The target is sigma-70 region 2 from Peptostreptococcaceae, and the binder is a 77-residue minibinder. The site is largely helical, with hydrophobic patches bordered by charged side chains.

Target sequence: MNNFKTYEDVENLVVIFFEGDEYEKTQALEEIISSFKPLIVKLMMKYFHRYDEDFMQDGIVELIQRTISYDYKKYHKFSGYIKFYMEHYFRRLYFKQNFEQNISCDELYDTDISQNDIYDYEITSMVENLEEKQCYIIRENVLKNKKLKKVARDMNISYIYAKKIKKRAIENLKKSM

Starting binder: MSVPETLARRFDKAMIDARPLLKGDNDDADLLTVLTVLFRNAKKRGDAFKMGAALIRLKEALANAQKKARKKGGKHN

This is the structural model for those sequences.
Amino acid sequence: MNNFKTYEDVENLVVIFFEGDEYEKTQALEEIISSFKPLIVKLMMKYFHRYDEDFMQDGIVELIQRTISYDYKKYHKFSGYIKFYMEHYFRRLYFKQNFEQNISCDELYDTDISQNDIYDYEITSMVENLEEKQCYIIRENVLKNKKLKKVARDMNISYIYAKKIKKRAIENLKKSM
Amino acid sequence: MSVPETLARRFDKAMIDARPLLKGDNDDADLLTVLTVLFRNAKKRGDAFKMGAALIRLKEALANAQKKARKKGGKHN
């Protein structure tokens, strides 16, 4: 029996995370997080010399963000990718607390367009069950930050009518809770 | 602690800062509102992936809204 995950085992989890159904995605994500919790602890101890549950929870959120942003179809080096970005995350947190610097290492290494597109796709799919006009306004105006007047023009409706549709869309989202 | 529980705790922490911003009648408030609803819906279904995506986007939207609030206050100088 082998209690260690190989890099190939982790790569297989990543494929399941991206291609699996809701249950498979959740299970794969939990296994990925479990595999990298020791890295979070190691980095926490390296930079802050103590265990802190808030650092653990924030580290887990960062790990999830980097997993979602990973291009599994282009690359096969997930473990190295995670080690790189988690190290930079904790280093940035250390400098922010001790030196009040505004510059983030993530800003130096990330392209905004690629990561924003991935998050925007996932988030916009979560509203697909709204009525067609409602869905379009929430996606384009609220989630993509297009001006509502522009969205209304694209839909060939009045601005006032677009505001009414938007308000109803948000109410309907609250009701589906 | 499970992943959904971790995400729920970080969501609750983010909501402390987001709650006063939700009261506005502006695009930032609308975005924050939609994202909080999406997170809560994902939580009811136990969908950690969607919970994570919504929380991450919420934290980004919150940071942006807070940055705008500081600039507005600072322009009185």
């Amino acid at each position: 029996m082998n209690n260690f995950k190989t890099y190939e085992d982790v790569e297989n989890l990543v494929v399941i995370f991206f291609e699996g159904d809701e249950y498979e995605k959740t299970q794969a994500l939990e296994e990925i997080i479990s595999s990298f919790k020791p890295l979070i602890v190691k980095l926490m101890m390296k930079y802050f010399h103590r265990y802190d549950e808030d650092f653990m929870q924030d580290g887990i959120v960062e790990l999830i963000q980097r997993t979602i942003s990973y291009d599994y179809k282009k690359y096969h080096k997930f473990s190295g990718y995670i080690k790189f970005y988690m190290e930079h995350y904790f280093r940035r947190l250390y400098f922010k607390q001790n030196f009040e610097q505004n510059i983030s290492c993530d800003e130096l290494y990330d392209t905004d367009i690629s990561q924003n597109d991935i998050y925007d796709y996932e988030i916009t799919s979560m509203v697909e069950n709204l009525e067609e006009k409602q869905c379009y306004i929430i996606r384009e105006n609220v989630l993509k930050n297009k001006k509502l007047k522009k969205v209304a023009r694209d839909m060939n409706i009045s601005y006032i009518y677009a505001k009414k549709i938007k308000k109803r869309a948000i109410e309907n989202l609250k009701k589906s809770m | 602690m499970s992943v959904p529980e971790t995400l729920a705790r970080r969501f609750d922490k983010a909501m402390i800062d987001a709650r006063p911003l939700l009261k506005g009648d502006n695009d930032d408030a609308d975005l924050l509102t939609v994202l909080t609803v999406l997170f809560r819906n994902a939580k009811k279904r136990g969908d950690a992936f969607k919970m994570g995506a919504a929380l991450i986007r919420l934290k980004e939207a919150l940071a942006n809204a807070q940055k705008k609030a500081r600039k507005k206050g600072g322009k009185h100088n």

At the outset, binder helix 1 lies against the target's Ile33, Gln57 and Ile64, helix 2 against Val142, Leu173 and Met177, and helix 3 against Phe17, Gln65 and Ile68. Every structure and binding verdict here comes from computation, not measurement. Each candidate changes the incumbent, the best design so far, and is judged against it.

## Candidate 1

Is predicted binding diminished by L7M and D27E?

Prediction: Yes, diminished. In helix 1, Met7 keeps leucine's contact with the target's Ile64 and adds Val61. In helix 2, Glu27 loses the salt bridge that aspartate makes with the target's Lys166, despite having the same charge. The binder also shifts, breaking the bridge from its Arg10 to the target's Asp54. These lost pairings may explain the decline, and the starting design remains the incumbent.

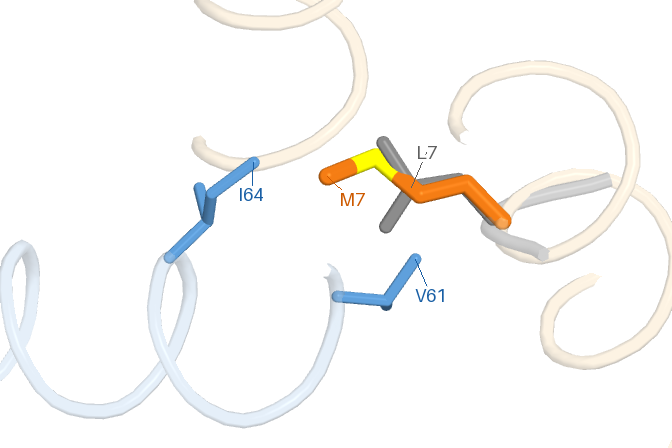
L7M near the target's Val61 and Ile64, with the old binder laid onto the new pose, the old side chain gray, the new one orange and target residues blue. Each close-up shows one of several predicted models, with close polar atoms joined by dashes; a bond that most other predictions lack is treated as absent in the text.

## Candidate 2

True or false: N41Q with K44V would boost predicted affinity.

Prediction: False; it stays about level. In helix 2, Gln41 keeps asparagine's hydrogen bond to the target's Ser176 and trades contact with Met177 for a bond to the Leu173 backbone. Val44 cannot make lysine's bond to the Met177 backbone. Gain and loss may cancel, and neither change is kept.

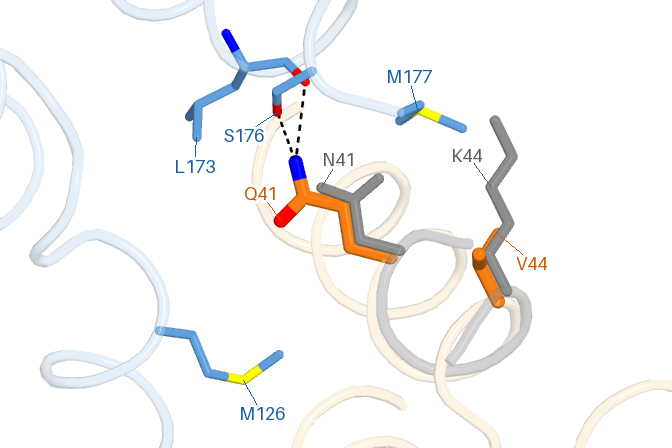
N41Q and K44V with the target's Met126, Leu173, Ser176 and Met177.

## Candidate 3

Should we prioritize K50E, K59R and A63P?

Prediction: Yes; binding rises. All three sit in helix 3. Position 50 leaves the target's Glu22 and Met126 to rest against Tyr121. Lys59 only grazes the target's Val61, whereas Arg59 forms a salt bridge with Asp58. Position 63 has no stable contact either way. The new bridge plausibly helps, but the pose also moves, so no single change earns the credit. All three enter the incumbent.

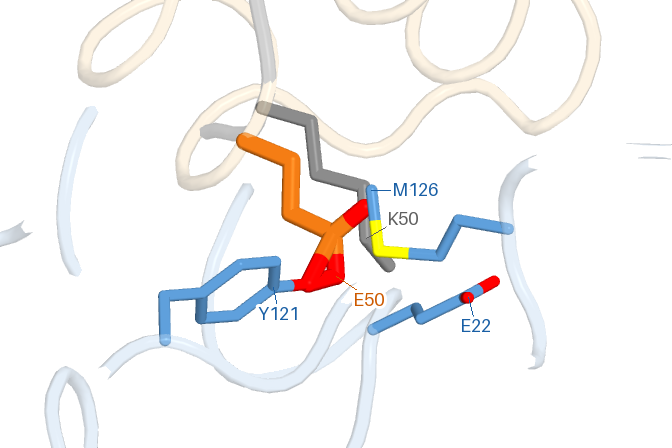
K50E with the target's Glu22, Tyr121 and Met126.

## Candidate 4

Are L35T and I56L favourable for binding?

Prediction: No, unfavourable. In helix 2, Thr35 loses leucine's faint contact with the target's Leu143. In helix 3, Ile56 lies against the target's Ile64 and Gln65, but Leu56 keeps only Gln65. Leucine is equally large but branches farther from the backbone, so shape may matter here. The incumbent stands.

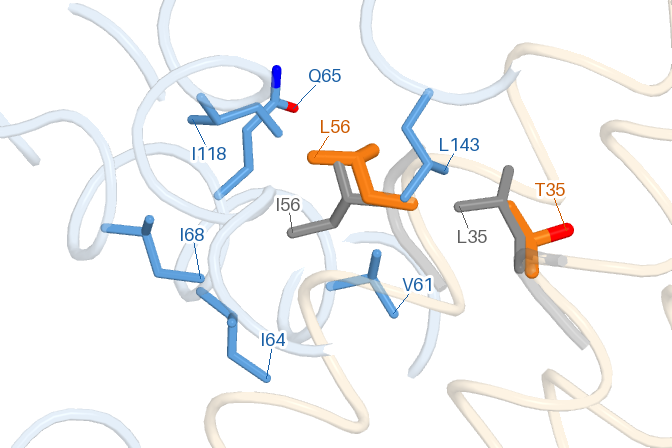
I56L and L35T with target residues including Ile64, Gln65 and Leu143.

## Candidate 5

Does I56Q diminish predicted binding?

Prediction: Yes, it does. Glutamine, like leucine, keeps the target's Gln65 and loses Ile64. With both, the backbone hydrogen bond from the binder's Val3 to the target's Glu30 also disappears. This lone change suggests that isoleucine's nonpolar fit against Ile64 matters, and Ile56 stays.

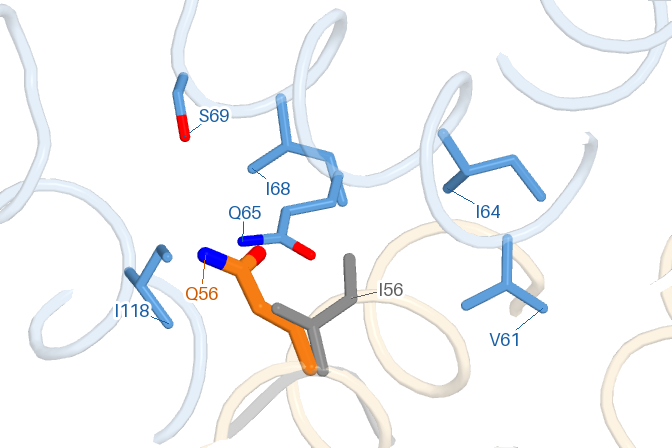
I56Q with target residues including Val61, Ile64 and Gln65.

## Candidate 6

True or false: F49V would raise predicted affinity.

Prediction: True, it goes up. In helix 3, Phe49 touches the target's Phe17, Lys25, Ile68 and Tyr121, and valine keeps all but Ile68. Nearby, the binder's Ala53 gains Tyr121 and Ile123, though contacts with the target's Thr26 and a hydrogen bond to Tyr119 are lost. A smaller hydrophobic side chain may let the helix settle more closely. Val49 is carried forward.

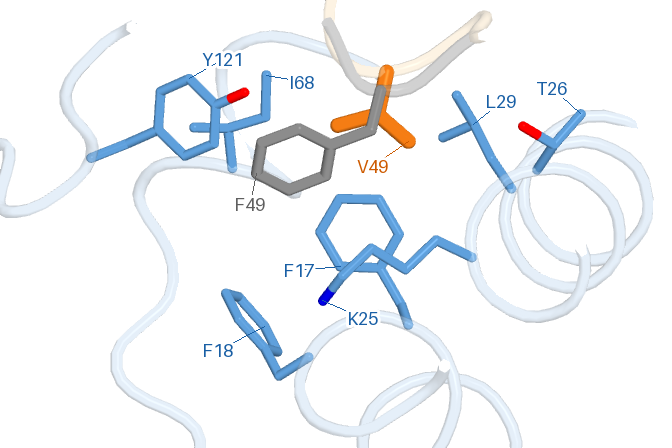
F49V with target residues including Phe17, Lys25, Ile68 and Tyr121.

## Candidate 7

Do R9N and A53K deserve priority?

Prediction: Yes; binding improves. Position 9, in helix 1, only brushes the target's Gln57 before and after. In helix 3, Lys53 keeps alanine's contact with the target's Tyr121, swaps Ile123 for Ile68, and adds a backbone hydrogen bond with Tyr121, while the binder's Val49 lets go of that tyrosine. Lysine's long hydrocarbon stem can suit such nonpolar neighbours, although the two changes are not separated here. Both join the incumbent.

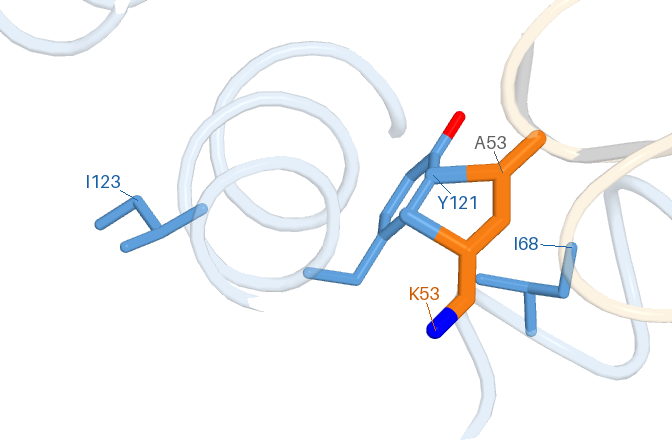
A53K with the target's Ile68, Tyr121 and Ile123.

## Candidate 8

Would R10N with E60N be favourable for binding?

Prediction: No, unfavourable. Arg10 in helix 1 forms salt bridges with the target's Asp54 and Asp58 and a hydrogen bond with Gln57. Short, neutral asparagine retains only a contact with Val61. In helix 3, Asn60 loses glutamate's hydrogen bond to the target's Gln65, and the binder's Arg59 parts from Asp58. Dismantling this polar network probably accounts for the drop, so both changes are discarded.

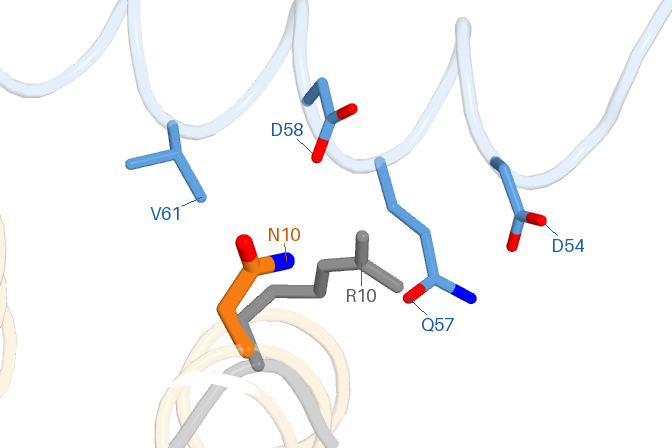
R10N with the target's Asp54, Gln57, Asp58 and Val61.

## Candidate 9

Is predicted binding reduced by S2T and V3A?

Prediction: No, it is essentially undiminished. Position 2, just before helix 1, skims the target's Glu30 either way. Ala3 gives up valine's side-chain contacts with the target's Glu30 and Ile33 but preserves the backbone hydrogen bond to Glu30. Those side-chain contacts seem dispensable, or are offset by new ones near the target's Glu122 and Ser125. The incumbent stays.

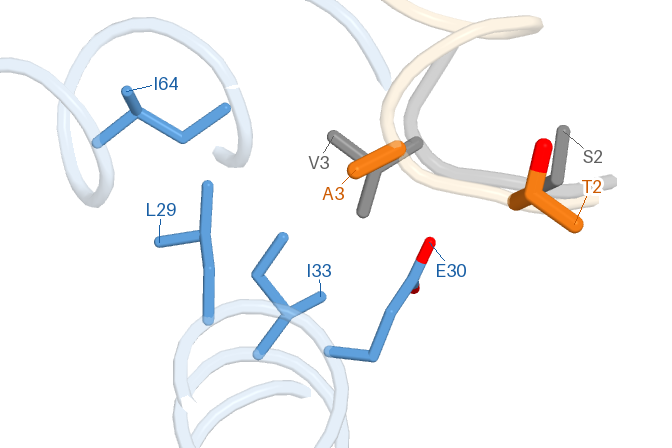
V3A and S2T with the target's Leu29, Glu30, Ile33 and Ile64.

## Candidate 10

True or false: N9S, R40M and R45K together would boost predicted affinity.

Prediction: False; it falls sharply. Ser9 loses asparagine's light touch on the target's Gln57. In helix 2, Met40 sits more firmly on the target's Met177 than arginine does, and Lys45 grazes Ser125 but no longer Glu22. These small differences hardly explain so large a fall. The binder does shift, however, pulling its Val3 off the target's Glu30 and Ile33. Nothing is kept.

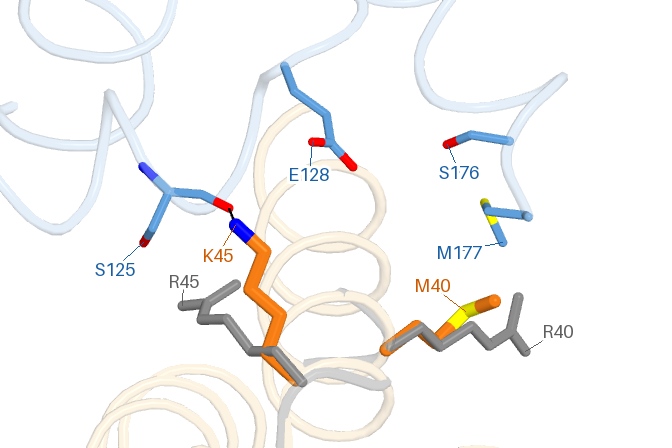
R45K and R40M with the target's Ser125, Glu128, Ser176 and Met177, the old binder laid onto the new pose.

## Candidate 11

Should K53Q be a priority?

Prediction: No; binding falls. Gln53 still meets the target's Tyr121, but loses both Ile68 and the backbone hydrogen bond. With nothing else changed, this shows a computed preference for lysine, probably because its longer nonpolar stem spans both target residues. Lys53 stays.

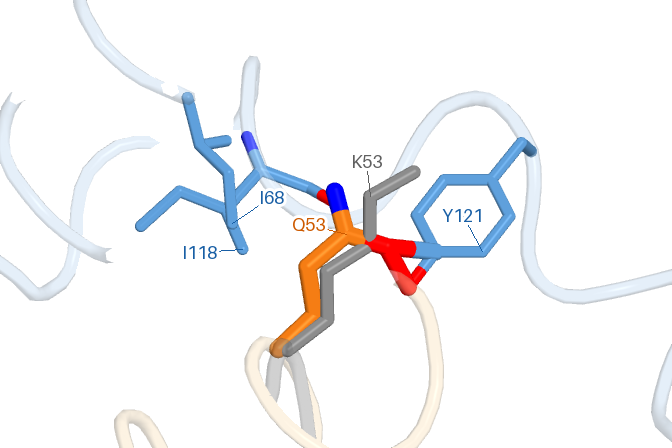
K53Q with the target's Ile68, Ile118 and Tyr121.

## Candidate 12

Is pairing V3I with V49K favourable for binding?

Prediction: No, unfavourable. Ile3 reproduces valine's contacts with the target's Glu30 and Ile33. Lys49 keeps the target's Phe17 and reaches Ile68, but brings its positive charge close to Lys25. Repulsion is the likelier cause, though this pair cannot prove it. The incumbent keeps both valines.

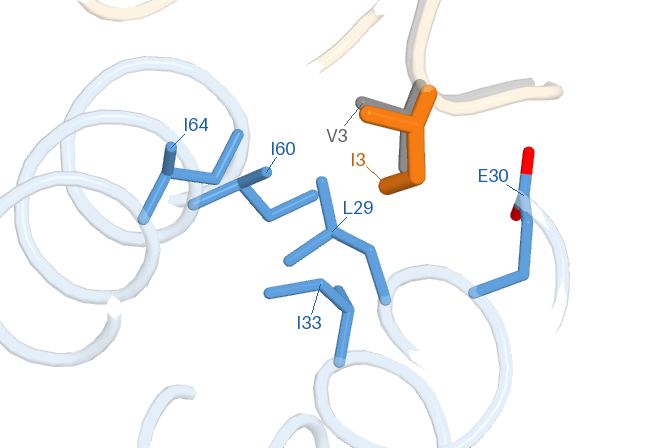
V3I with the target's Leu29, Glu30, Ile33, Ile60 and Ile64.

## Candidate 13

Do R45K, E50K and K67R diminish predicted binding?

Prediction: No, it is about the same. Lys45 forms a salt bridge with the target's Glu128, where arginine has only glancing contacts. Lys50 trades glutamate's current hydrogen bond to the target's Ser125 for a bridge to Glu22 and contact with Met126. Position 67, in helix 3, stays clear of the target. The added bridges bring no net gain, perhaps because water competes for these charges. None is adopted.

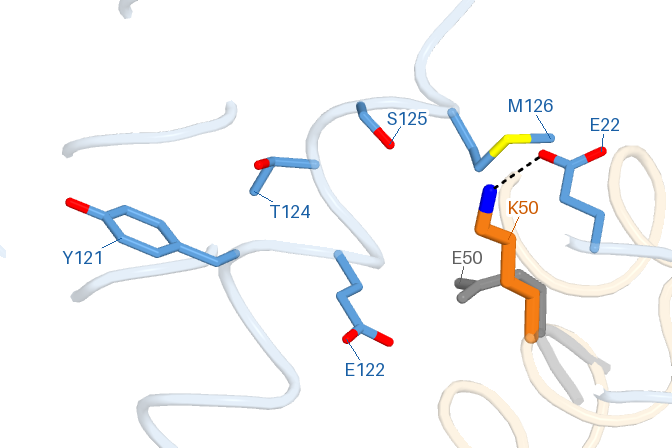
E50K with target residues including Glu22, Ser125 and Met126.

## Candidate 14

True or false: V34A would increase predicted affinity.

Prediction: False; it holds roughly level. Val34 in helix 2 nestles against the target's Ile138, Val142 and Leu143, which alanine only brushes. The binder's Asp30 and Asn41 gain contacts with the target's Val142 and Ser125, respectively, and may compensate. Val34 is retained.

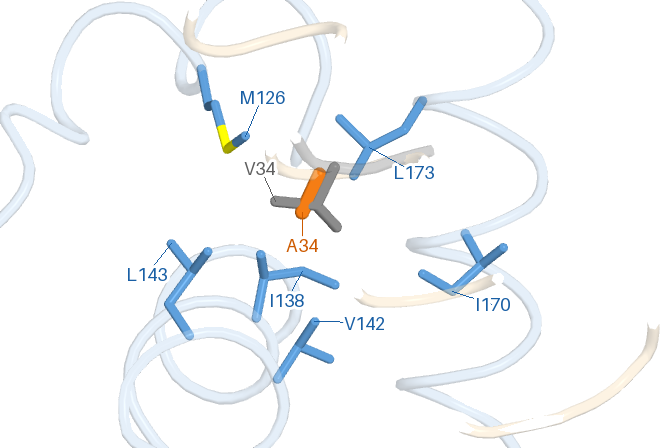
V34A with target residues including Ile138, Val142 and Leu143.

## Candidate 15

Should we put L31F ahead of the incumbent?

Prediction: No particular reason; binding is about unchanged. Leu31 in helix 2 touches the target's Val142, and the larger phenylalanine reaches Leu143 as well. This patch appears to accept extra hydrophobic bulk without rewarding it. Leu31 stays.

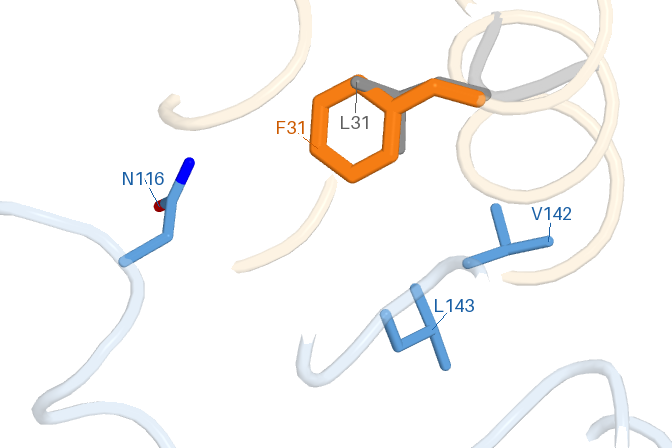
L31F with the target's Asn116, Val142 and Leu143.

## Candidate 16

Are V3R, L31K and E50M favourable for binding?

Prediction: No, strongly unfavourable. Arg3 loses valine's hold on the target's Glu30 and Ile33. Lys31 keeps the target's Val142 and adds a hydrogen bond to Asn145, while Met50 exchanges the Ser125 bond for contact with Tyr121. The pose shifts, and the binder's Thr6 and Leu7 leave the target's Gln57, Ile60 and Ile64. A bulky charge at position 3 may dislodge helix 1, though no change is isolated. The incumbent stands.

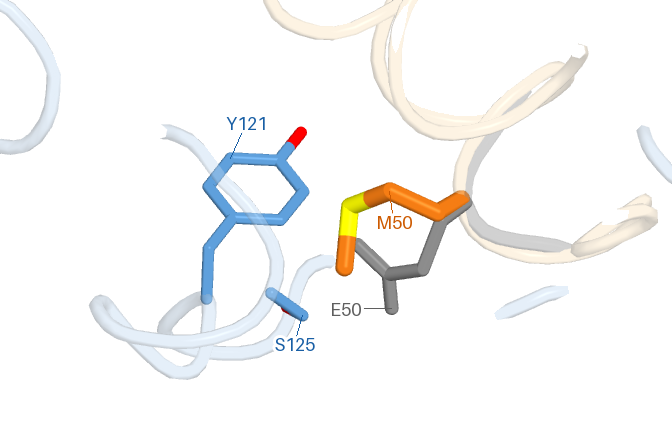
E50M with the target's Tyr121 and Ser125, the old binder laid onto the new pose.

## Candidate 17

Is predicted binding weakened by T33V and R40M?

Prediction: No, it is much the same. In helix 2, Val33 rests against the target's Lys174 and Met40 against Met177, where threonine and arginine make only faint contact. Added nonpolar contact here seems to buy little, and neither is kept. Since R40M is tolerated here and R45K in candidate 13, neither alone obviously explains candidate 10.

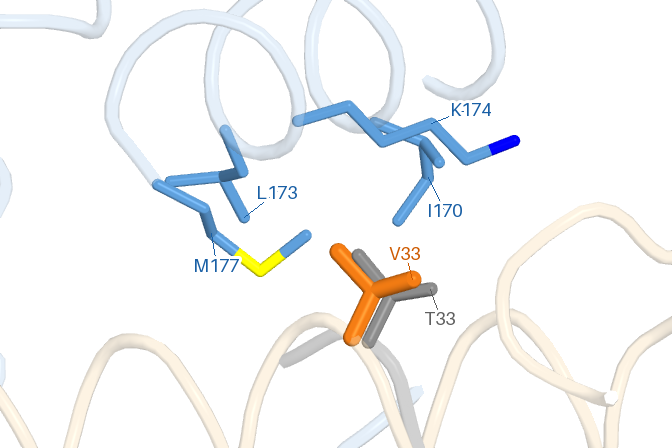
T33V with the target's Ile170, Leu173, Lys174 and Met177.

## What this target wants

The best design is candidate 7, carrying R9N, F49V, K50E, A53K, K59R and A63P. It is predicted to bind far better than the start, with a confidently modelled interface.

Final binder: MSVPETLANRFDKAMIDARPLLKGDNDDADLLTVLTVLFRNAKKRGDAVEMGKALIRLREALPNAQKKARKKGGKHN

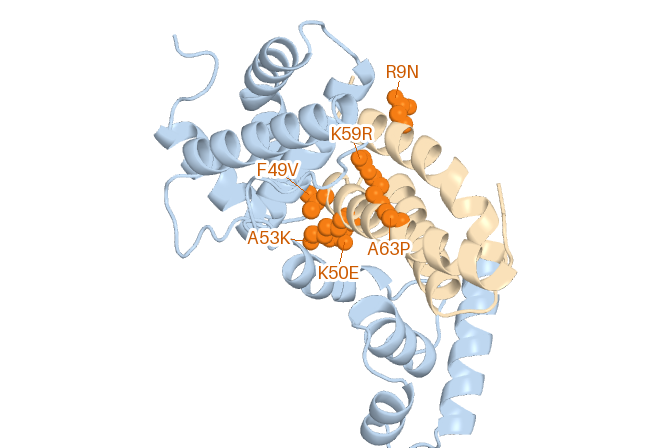
The final complex, with the target pale blue, the binder pale orange and side chains that differ from the start as orange spheres.

The clearest predicted preferences lie in binder helix 3: a compact hydrophobic valine at 49 beside the target's Phe17, a long lysine at 53 across Ile68 and Tyr121, and isoleucine at 56 against Ile64.

On evidence from combined changes, the predictions also favour keeping the binder's polar partners: Arg10 for the target's Asp54, Gln57 and Asp58, Arg59 for Asp58, Glu60 for Gln65, and Asp27 for Lys166. Binder position 3 accepts alanine or valine, both of which keep the backbone bond to the target's Glu30. Helix 2 covers the target's Val142, Leu143 and Met177 with nonpolar side chains and tolerates size changes at 31 and 34, while position 50 accepts either charge in the combinations tried.

The predictions argue against glutamine at binder positions 53 or 56 and, less directly, against leucine at 56, a positive charge at 49 beside the target's Lys25, and any combination that lifts helix 1 off the target.